# Substitutions in a minibinder against an oxidoreductase subunit

Our starting design is a minibinder of 67 residues, which lays two helices and the loop between them against a mostly helical surface. That surface belongs to our target, NAD(P)H-dependent oxidoreductase subunit E from Terrisporobacter.

Here is the target: MNNFFDEKQELFDRLDNVISTLPANPSSLMDILFEAQNIFGYLPQEVQSHIAKKLNMAPVEVYGVVSFYKSFSTVPTV

And here is the starting design: SSMSLEELLQAIQREVWIEYRAKFREKYPEPIEDPEDPDYEEYEEDFAEMLRAMKEEVREKLAEALQ

Predicted starting complex, target first:
């Protein structure tokens, strides 16, 4: 386990690199969610909000998609 | 050159998401984020139904692609 707060910025930097390779609109949502799940291991609200902002989407839209698909988790895995 | 099963699934999900979201936004041009909004429950129910329909469409398209 990385130091929780000190390592979080590095994970967001990796996510932003992925986002930069894709269209900055809602069409990229599914691709970004899969990569974010791979990077973070789960999709907490702050990651979802970050993605929503980058794609000009409402956070509730992102949460709806994340909560519907079993491949995504909003809590840390053990 | 050939697409893996995972890549095929993700491509289908991307296509279906774009199509279904566009149709959803014709009915709901703006998302409803406030739980106190009188239309909030209908919005959430319709969004959940859109996701269910997307899941079925993805399943159908994947099955067709694998024939």
């Amino acid at each position: 386990m990385n130091n929780f707060f000190d390592e979080k910025q590095e994970l967001f930097d990796r996510l932003d690199n992925v986002i930069s390779t894709l269209p900055a609109n809602p069409s990229s949502l599914m691709d970004i969610l899969f990569e974010a799940q791979n990077i973070f291991g789960y999709l907490p609200q702050e990651v979802q909000s970050h993605i929503a902002k980058k794609l000009n989407m409402a956070p509730v839209e992102v949460y709806g998609v994340v909560s519907f698909y079993k491949s995504f988790s909003t809590v840390p895995t053990v | 050159s050939s697409m893996s099963l995972e890549e095929l699934l993700q491509a289908i999900q991307r296509e279906v998401w774009i199509e279904y979201r566009a149709k959803f936004r014709e009915k709901y041009p703006e998302p409803i984020e406030d739980p106190e909004d009188p239309d909030y429950e209908e919005y959430e129910e319709d969004f959940a139904e859109m996701l269910r329909a997307m899941k079925e469409e993805v399943r159908e398209k994947l099955a067709e692609a694998l024939q």

The binder's first helix lies along the target's P26 to F34 stretch, with arginines forming salt bridges to target D31 and E61. The loop passes over target A58, and the second helix covers target E61, G64, V65 and F68.

Every structure and effect we discuss comes from computational assessment of the interface, with no experiment behind it. Each mutant is made from the best design so far, our baseline, and compared with it.

## Q10Y

We begin in the binder's first helix, where Q10 rests against target F34, and replace it with tyrosine. The mutant comes out behind in the prediction. It cannot be placed reliably on the target, so we have no contacts to explain why. Glutamine stays.

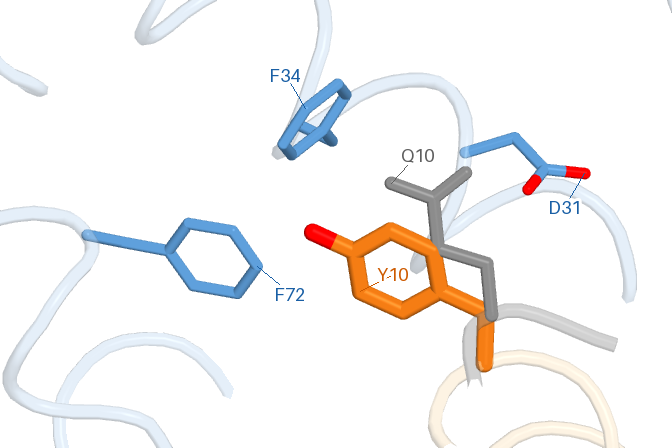
Q10Y near target D31, F34 and F72, with the old side chain in gray, the new one in orange and target residues in blue. Each close-up shows one of several predicted models, with close polar atoms joined by dashes; the description keeps to bonds found in a majority of the models.

## Q13M

One turn along, binder Q13 touches target M30 and F34. Here it becomes methionine. This substitution is predicted to improve binding, and it enters the baseline.

M13 keeps those neighbors and also reaches target F68 and Y69. A flexible, nonpolar chain probably suits this largely aromatic patch better than an amide does. Nearby, binder Q10 gains a hydrogen bond to target D31, while binder E6 and R14 settle against target F34 and D31, respectively.

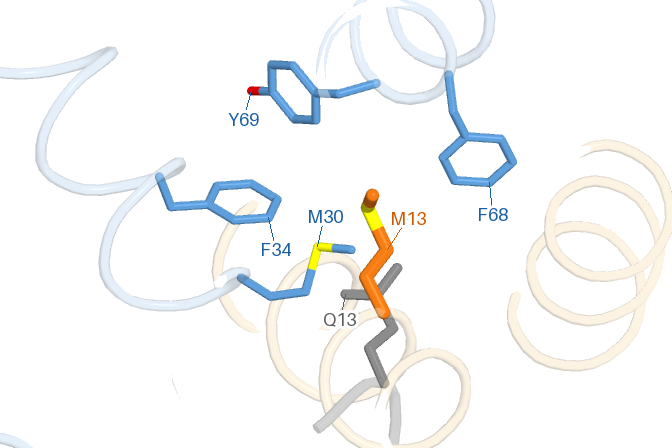
Q13M with target M30, F34, F68 and Y69.

## K55F

Now cross to the second helix. Binder K55 lies against target F68 and F72 and hydrogen bonds to S71. What happens with phenylalanine there? The mutant is expected to be a stronger binder, and we carry it forward.

The hydrogen bond is gone, but the ring sits among target F68, Y69 and F72, and aromatic packing plausibly more than repays the loss. Binder R59 also meets target F72, while binder M54 leaves target F68.

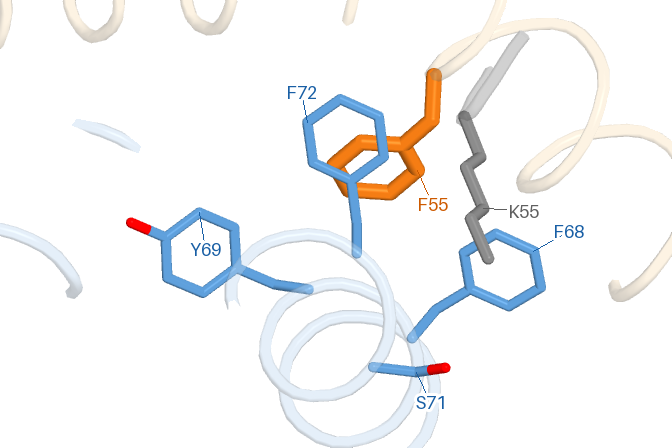
K55F with target F68, Y69, S71 and F72.

## E45A

Binder E45, also in the second helix, has no lasting contact with the target. We trim it to alanine. The substitution is predicted to be harmless, though it brings no gain. Alanine makes no lasting contact either, which is probably why so little changes. The baseline keeps E45.

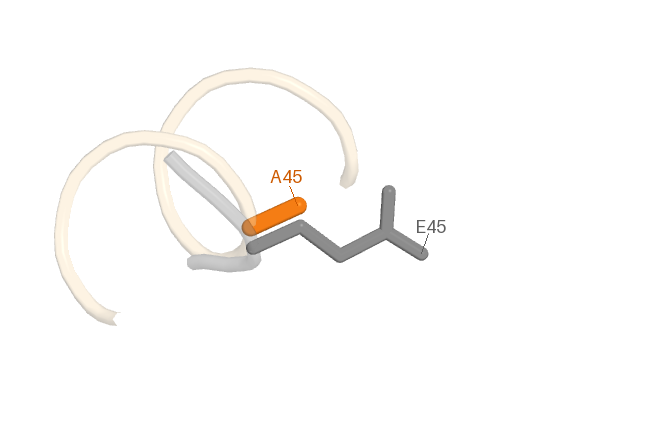
E45A, with no target residue near enough to draw.

## R52K

In the same helix, binder R52 leans on target F68, and lysine takes its place. The prediction puts this mutant about level with the baseline, so arginine remains. Lysine only grazes F68, suggesting that this particular contact contributes little.

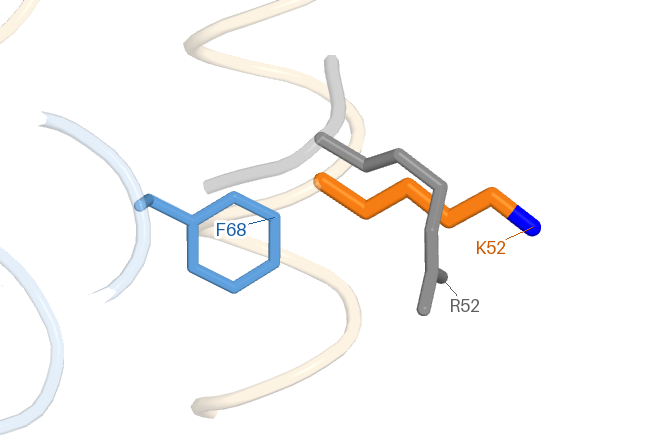
R52K beside target F68.

## Q10N

Back to binder Q10, which now hydrogen bonds to target D31 as well as touching F34. Asparagine offers the same amide on a chain one carbon shorter. The mutant is expected to be a much weaker binder, and we set it aside.

N10 still touches F34, but the bond to D31 is missing. The shorter reach may be responsible, although that alone hardly explains so large a drop.

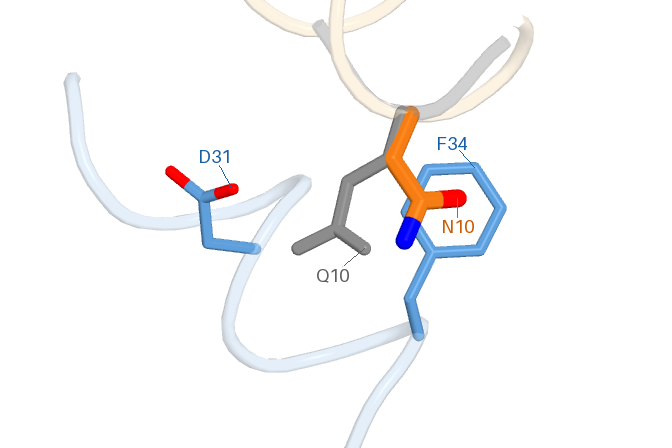
Q10N with target D31 and F34.

## W17Q

Binder W17, in the first helix, sits among target L29, M30, M57 and V65 and hydrogen bonds to the backbone of P26. We exchange it for glutamine. This is computed to be strongly unfavorable, and tryptophan stays.

The mutant has no trustworthy modelled position on the target. We can infer that glutamine, although able to donate a hydrogen bond, cannot replace the broad ring in that hydrophobic pocket.

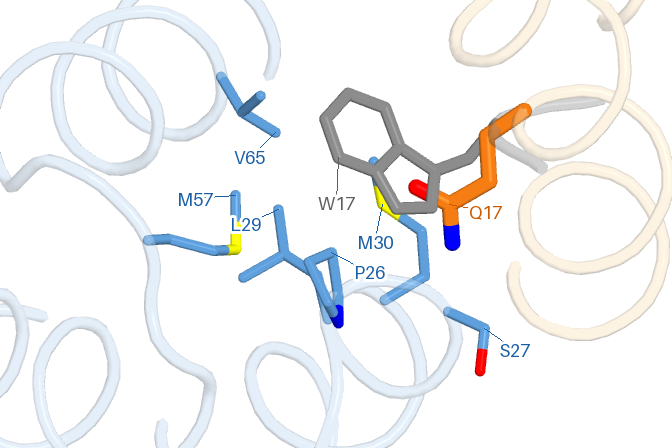
W17Q laid onto the earlier design's pose, with target P26, S27, L29, M30, M57 and V65.

## I18T

Next door, binder I18 contacts target S27 and is changed to threonine. The substitution is predicted to impair binding, so we keep isoleucine. Threonine scarcely reaches S27. Lost packing may be the cause, and threonine's lower preference for helices could add to it.

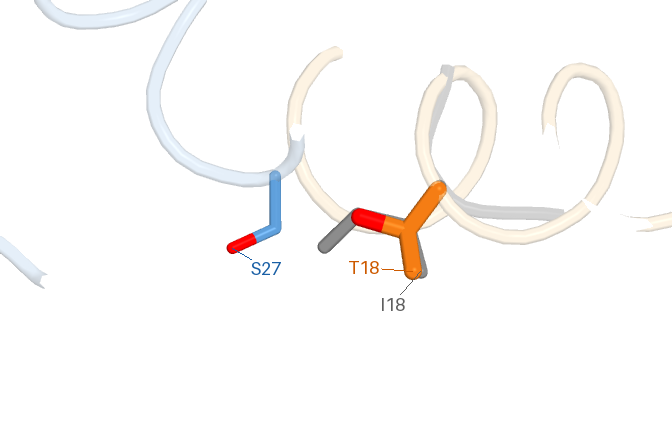
I18T beside target S27.

## F55Y

Binder F55 is nestled against target F68, Y69 and F72. Tyrosine adds a hydroxyl to its ring. Predicted binding is essentially unchanged, and phenylalanine stays in the baseline.

Y55 holds on to F68 and Y69, while target F72 now meets binder M13 instead. Either aromatic ring appears to serve here.

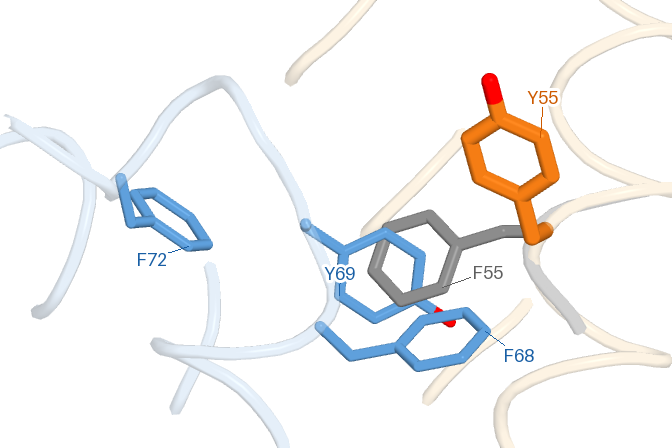
F55Y with target F68, Y69 and F72.

## F55P

Take the same F55, with the same aromatic neighbors, and put in proline. The prediction places this mutant behind the baseline, and we drop it.

P55 touches only target F68. In the other helix, binder E6 and L9 lose target F34, and binder Q10 loses its bond to target D31. Proline removes the aromatic ring and tends to distort helices, and both probably matter.

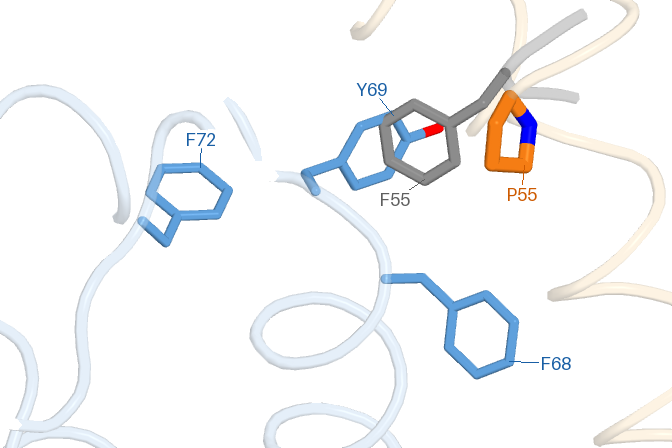
P55 in place of binder F55, with target F68, Y69 and F72.

## Q10W

Binder Q10, bonded to target D31 and resting on F34, now becomes tryptophan. The substitution is predicted to be harmful and is not kept.

The large ring touches target M30, L33, F34 and Y69, but the D31 bond is lost and the binder shifts. Binder E6 and L9 find target Y69, while binder L9 and M13 lose target F34 and binder I18 loses target S27. Accommodating the ring seems to cost more than its new contacts return.

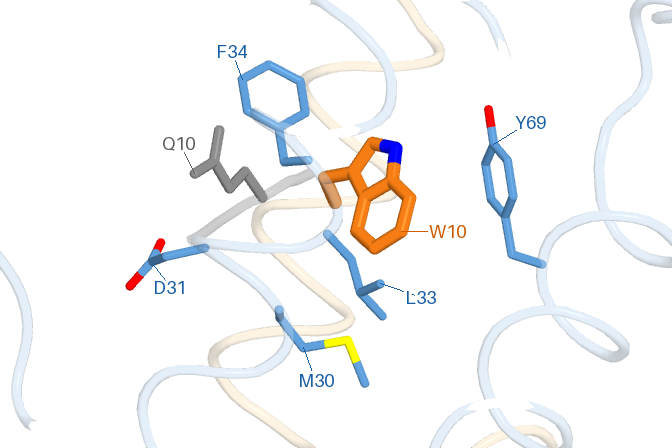
Q10W with target M30, D31, L33, F34 and Y69.

## R21N

Further along the first helix, binder R21 lies on target P26 and forms a salt bridge with E61. We substitute asparagine. The mutant comes out ahead in the prediction and becomes the baseline.

N21 itself only brushes target P26 and S27, and the binder moves. Binder W17 now presses on target P26, binder R14 on target F34, and binder M13 on target F68. Meanwhile, binder E6 and L9 leave F34, and the Q10 bond to target D31 disappears. Perhaps the shorter side chain lets the helix settle into a better overall fit.

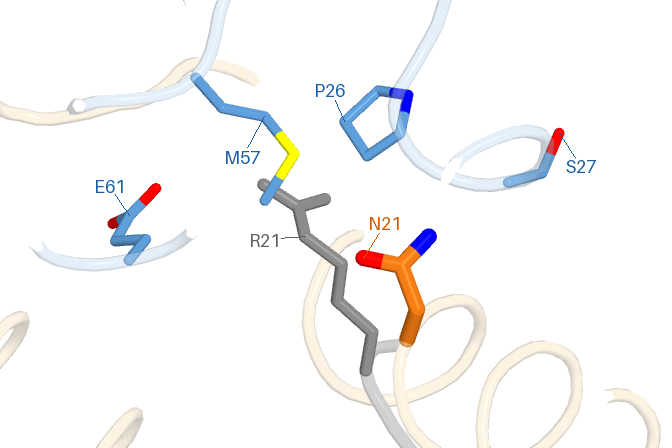
R21N with target P26, S27, M57 and E61.

## L51M

Binder L51, in the second helix, covers target G64 and V65. Suppose it is methionine. The effect is computed to be about neutral, so leucine stays. M51 keeps V65 and trades G64 for target F68, apparently an even exchange of nonpolar contacts.

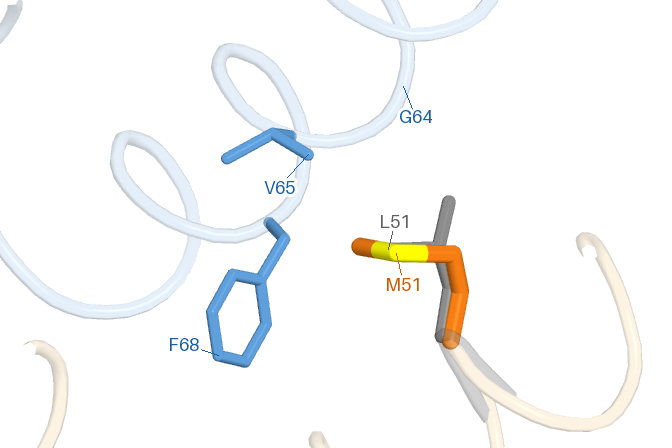
L51M with target G64, V65 and F68.

## R59I

Two turns on, binder R59 rests against target F72, and we replace it with isoleucine. This substitution is predicted to be helpful, and it joins the baseline.

I59 touches the same F72, where a compact hydrophobic side chain may be a better partner than a long, charged one. Elsewhere, binder M13 gains target F34 and F72, and binder P31 gains target M57, so the benefit could be spread across the interface.

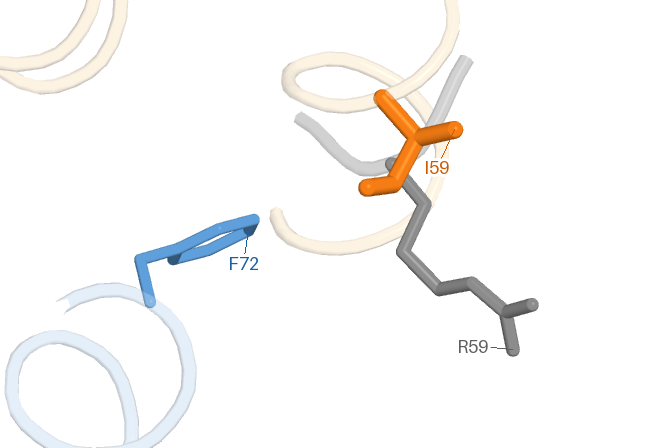
R59I beside target F72.

## L9D

From the first helix, binder L9 also touches target F72. It becomes aspartate. The mutant falls far behind in the prediction, and leucine is retained.

D9 lies against target Y69 and hydrogen bonds to it, but binder F47, M54 and F55 lose their contacts with target V65, F68 and F72, respectively. A charge beside this aromatic patch is probably costly to strip of water, more than a hydrogen bond can offset.

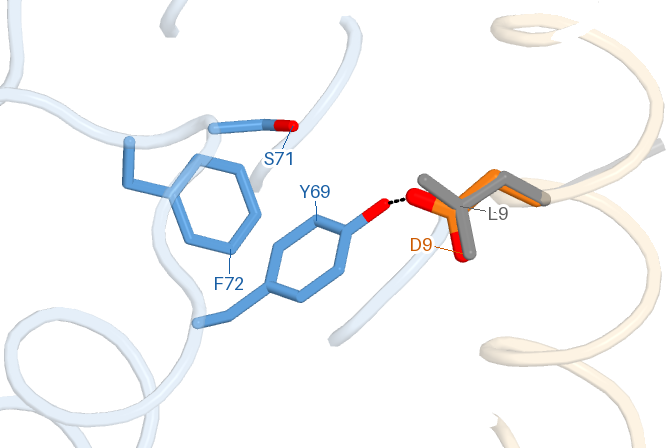
L9D with target Y69, S71 and F72.

## E30Y

Out in the loop, binder E30 hydrogen bonds to target N56. We try tyrosine. The mutant is expected to bind about as well as the baseline, which stays as it is. Y30 finds no persistent partner, and binder F47 loses target V65, so the loop's hydrogen bond looks dispensable.

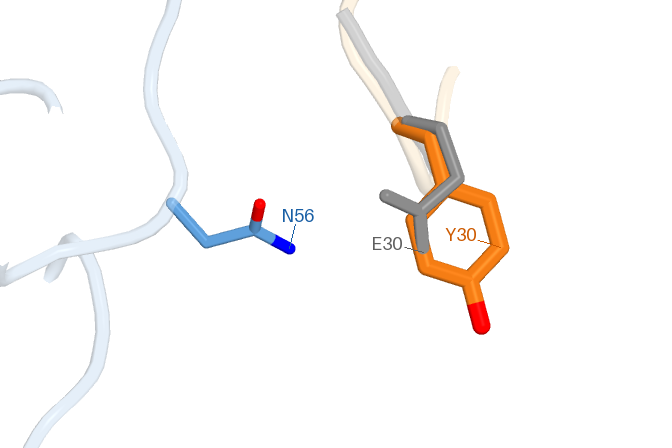
E30Y beside target N56.

## F55K

Binder F55 currently touches target F68, S71 and F72. What if we restore the original lysine in this altered setting? The reversal is computed to be unfavorable, so phenylalanine stays.

K55 reaches only target F68, and binder M54 loses its own contact with that residue. Taken with the tyrosine and proline mutants, this suggests a preference for an aromatic ring at this position.

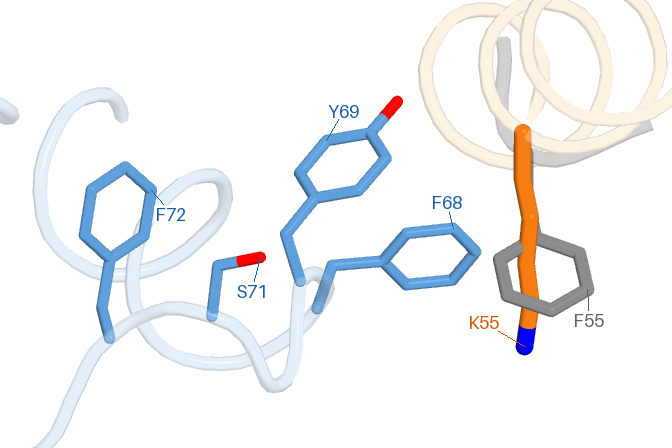
F55K with target F68, Y69, S71 and F72.

## Q13M, R21N, K55F and R59I together

Our best design carries these four substitutions, and it comes out far ahead of the starting design in the prediction, with a confidently modelled interface.

Here is its sequence: SSMSLEELLQAIMREVWIEYNAKFREKYPEPIEDPEDPDYEEYEEDFAEMLRAMFEEVIEKLAEALQ

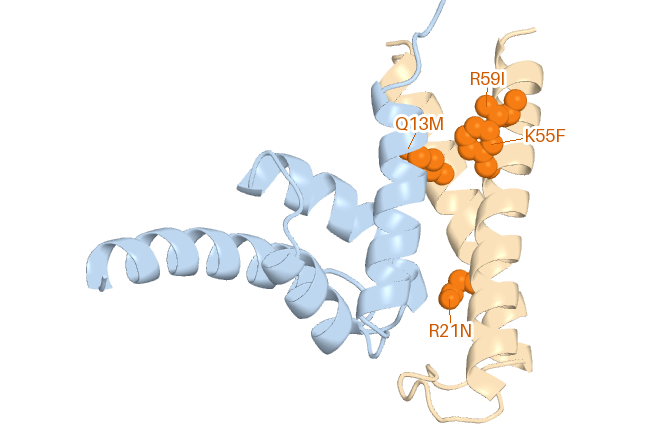
The whole final complex, with the target in pale blue, the binder in pale orange and the side chains changed from the start as orange spheres.

So what does this target want from a binder? The predictions favor nonpolar cover for its patch of M30, F34, F68, Y69 and F72. On the binder, that means methionine at 13, phenylalanine or tyrosine at 55, isoleucine at 59 and leucine at 9, with leucine or methionine nearby at 51. They also favor tryptophan at binder position 17, filling the pocket of target L29, M30, M57 and V65 while bonding to the P26 backbone.

Around those anchors, the predictions prefer the binder's glutamine at 10 to the shorter amide or either large aromatic tried, isoleucine to threonine at 18, and asparagine to arginine at 21, even at the price of a salt bridge. Binder R14 and R25 retain salt bridges to target D31 and E61, though no mutant tests them. Binder positions 30, 45 and 52 tolerate the substitutions we have seen.

What the predictions tell us to avoid is a charged side chain at binder position 9 or 55, proline in the helix at 55, and giving up the ring at 17. They also caution against judging a side chain by its own contacts, since added bulk at position 10 can touch more of the target while the design as a whole falls behind.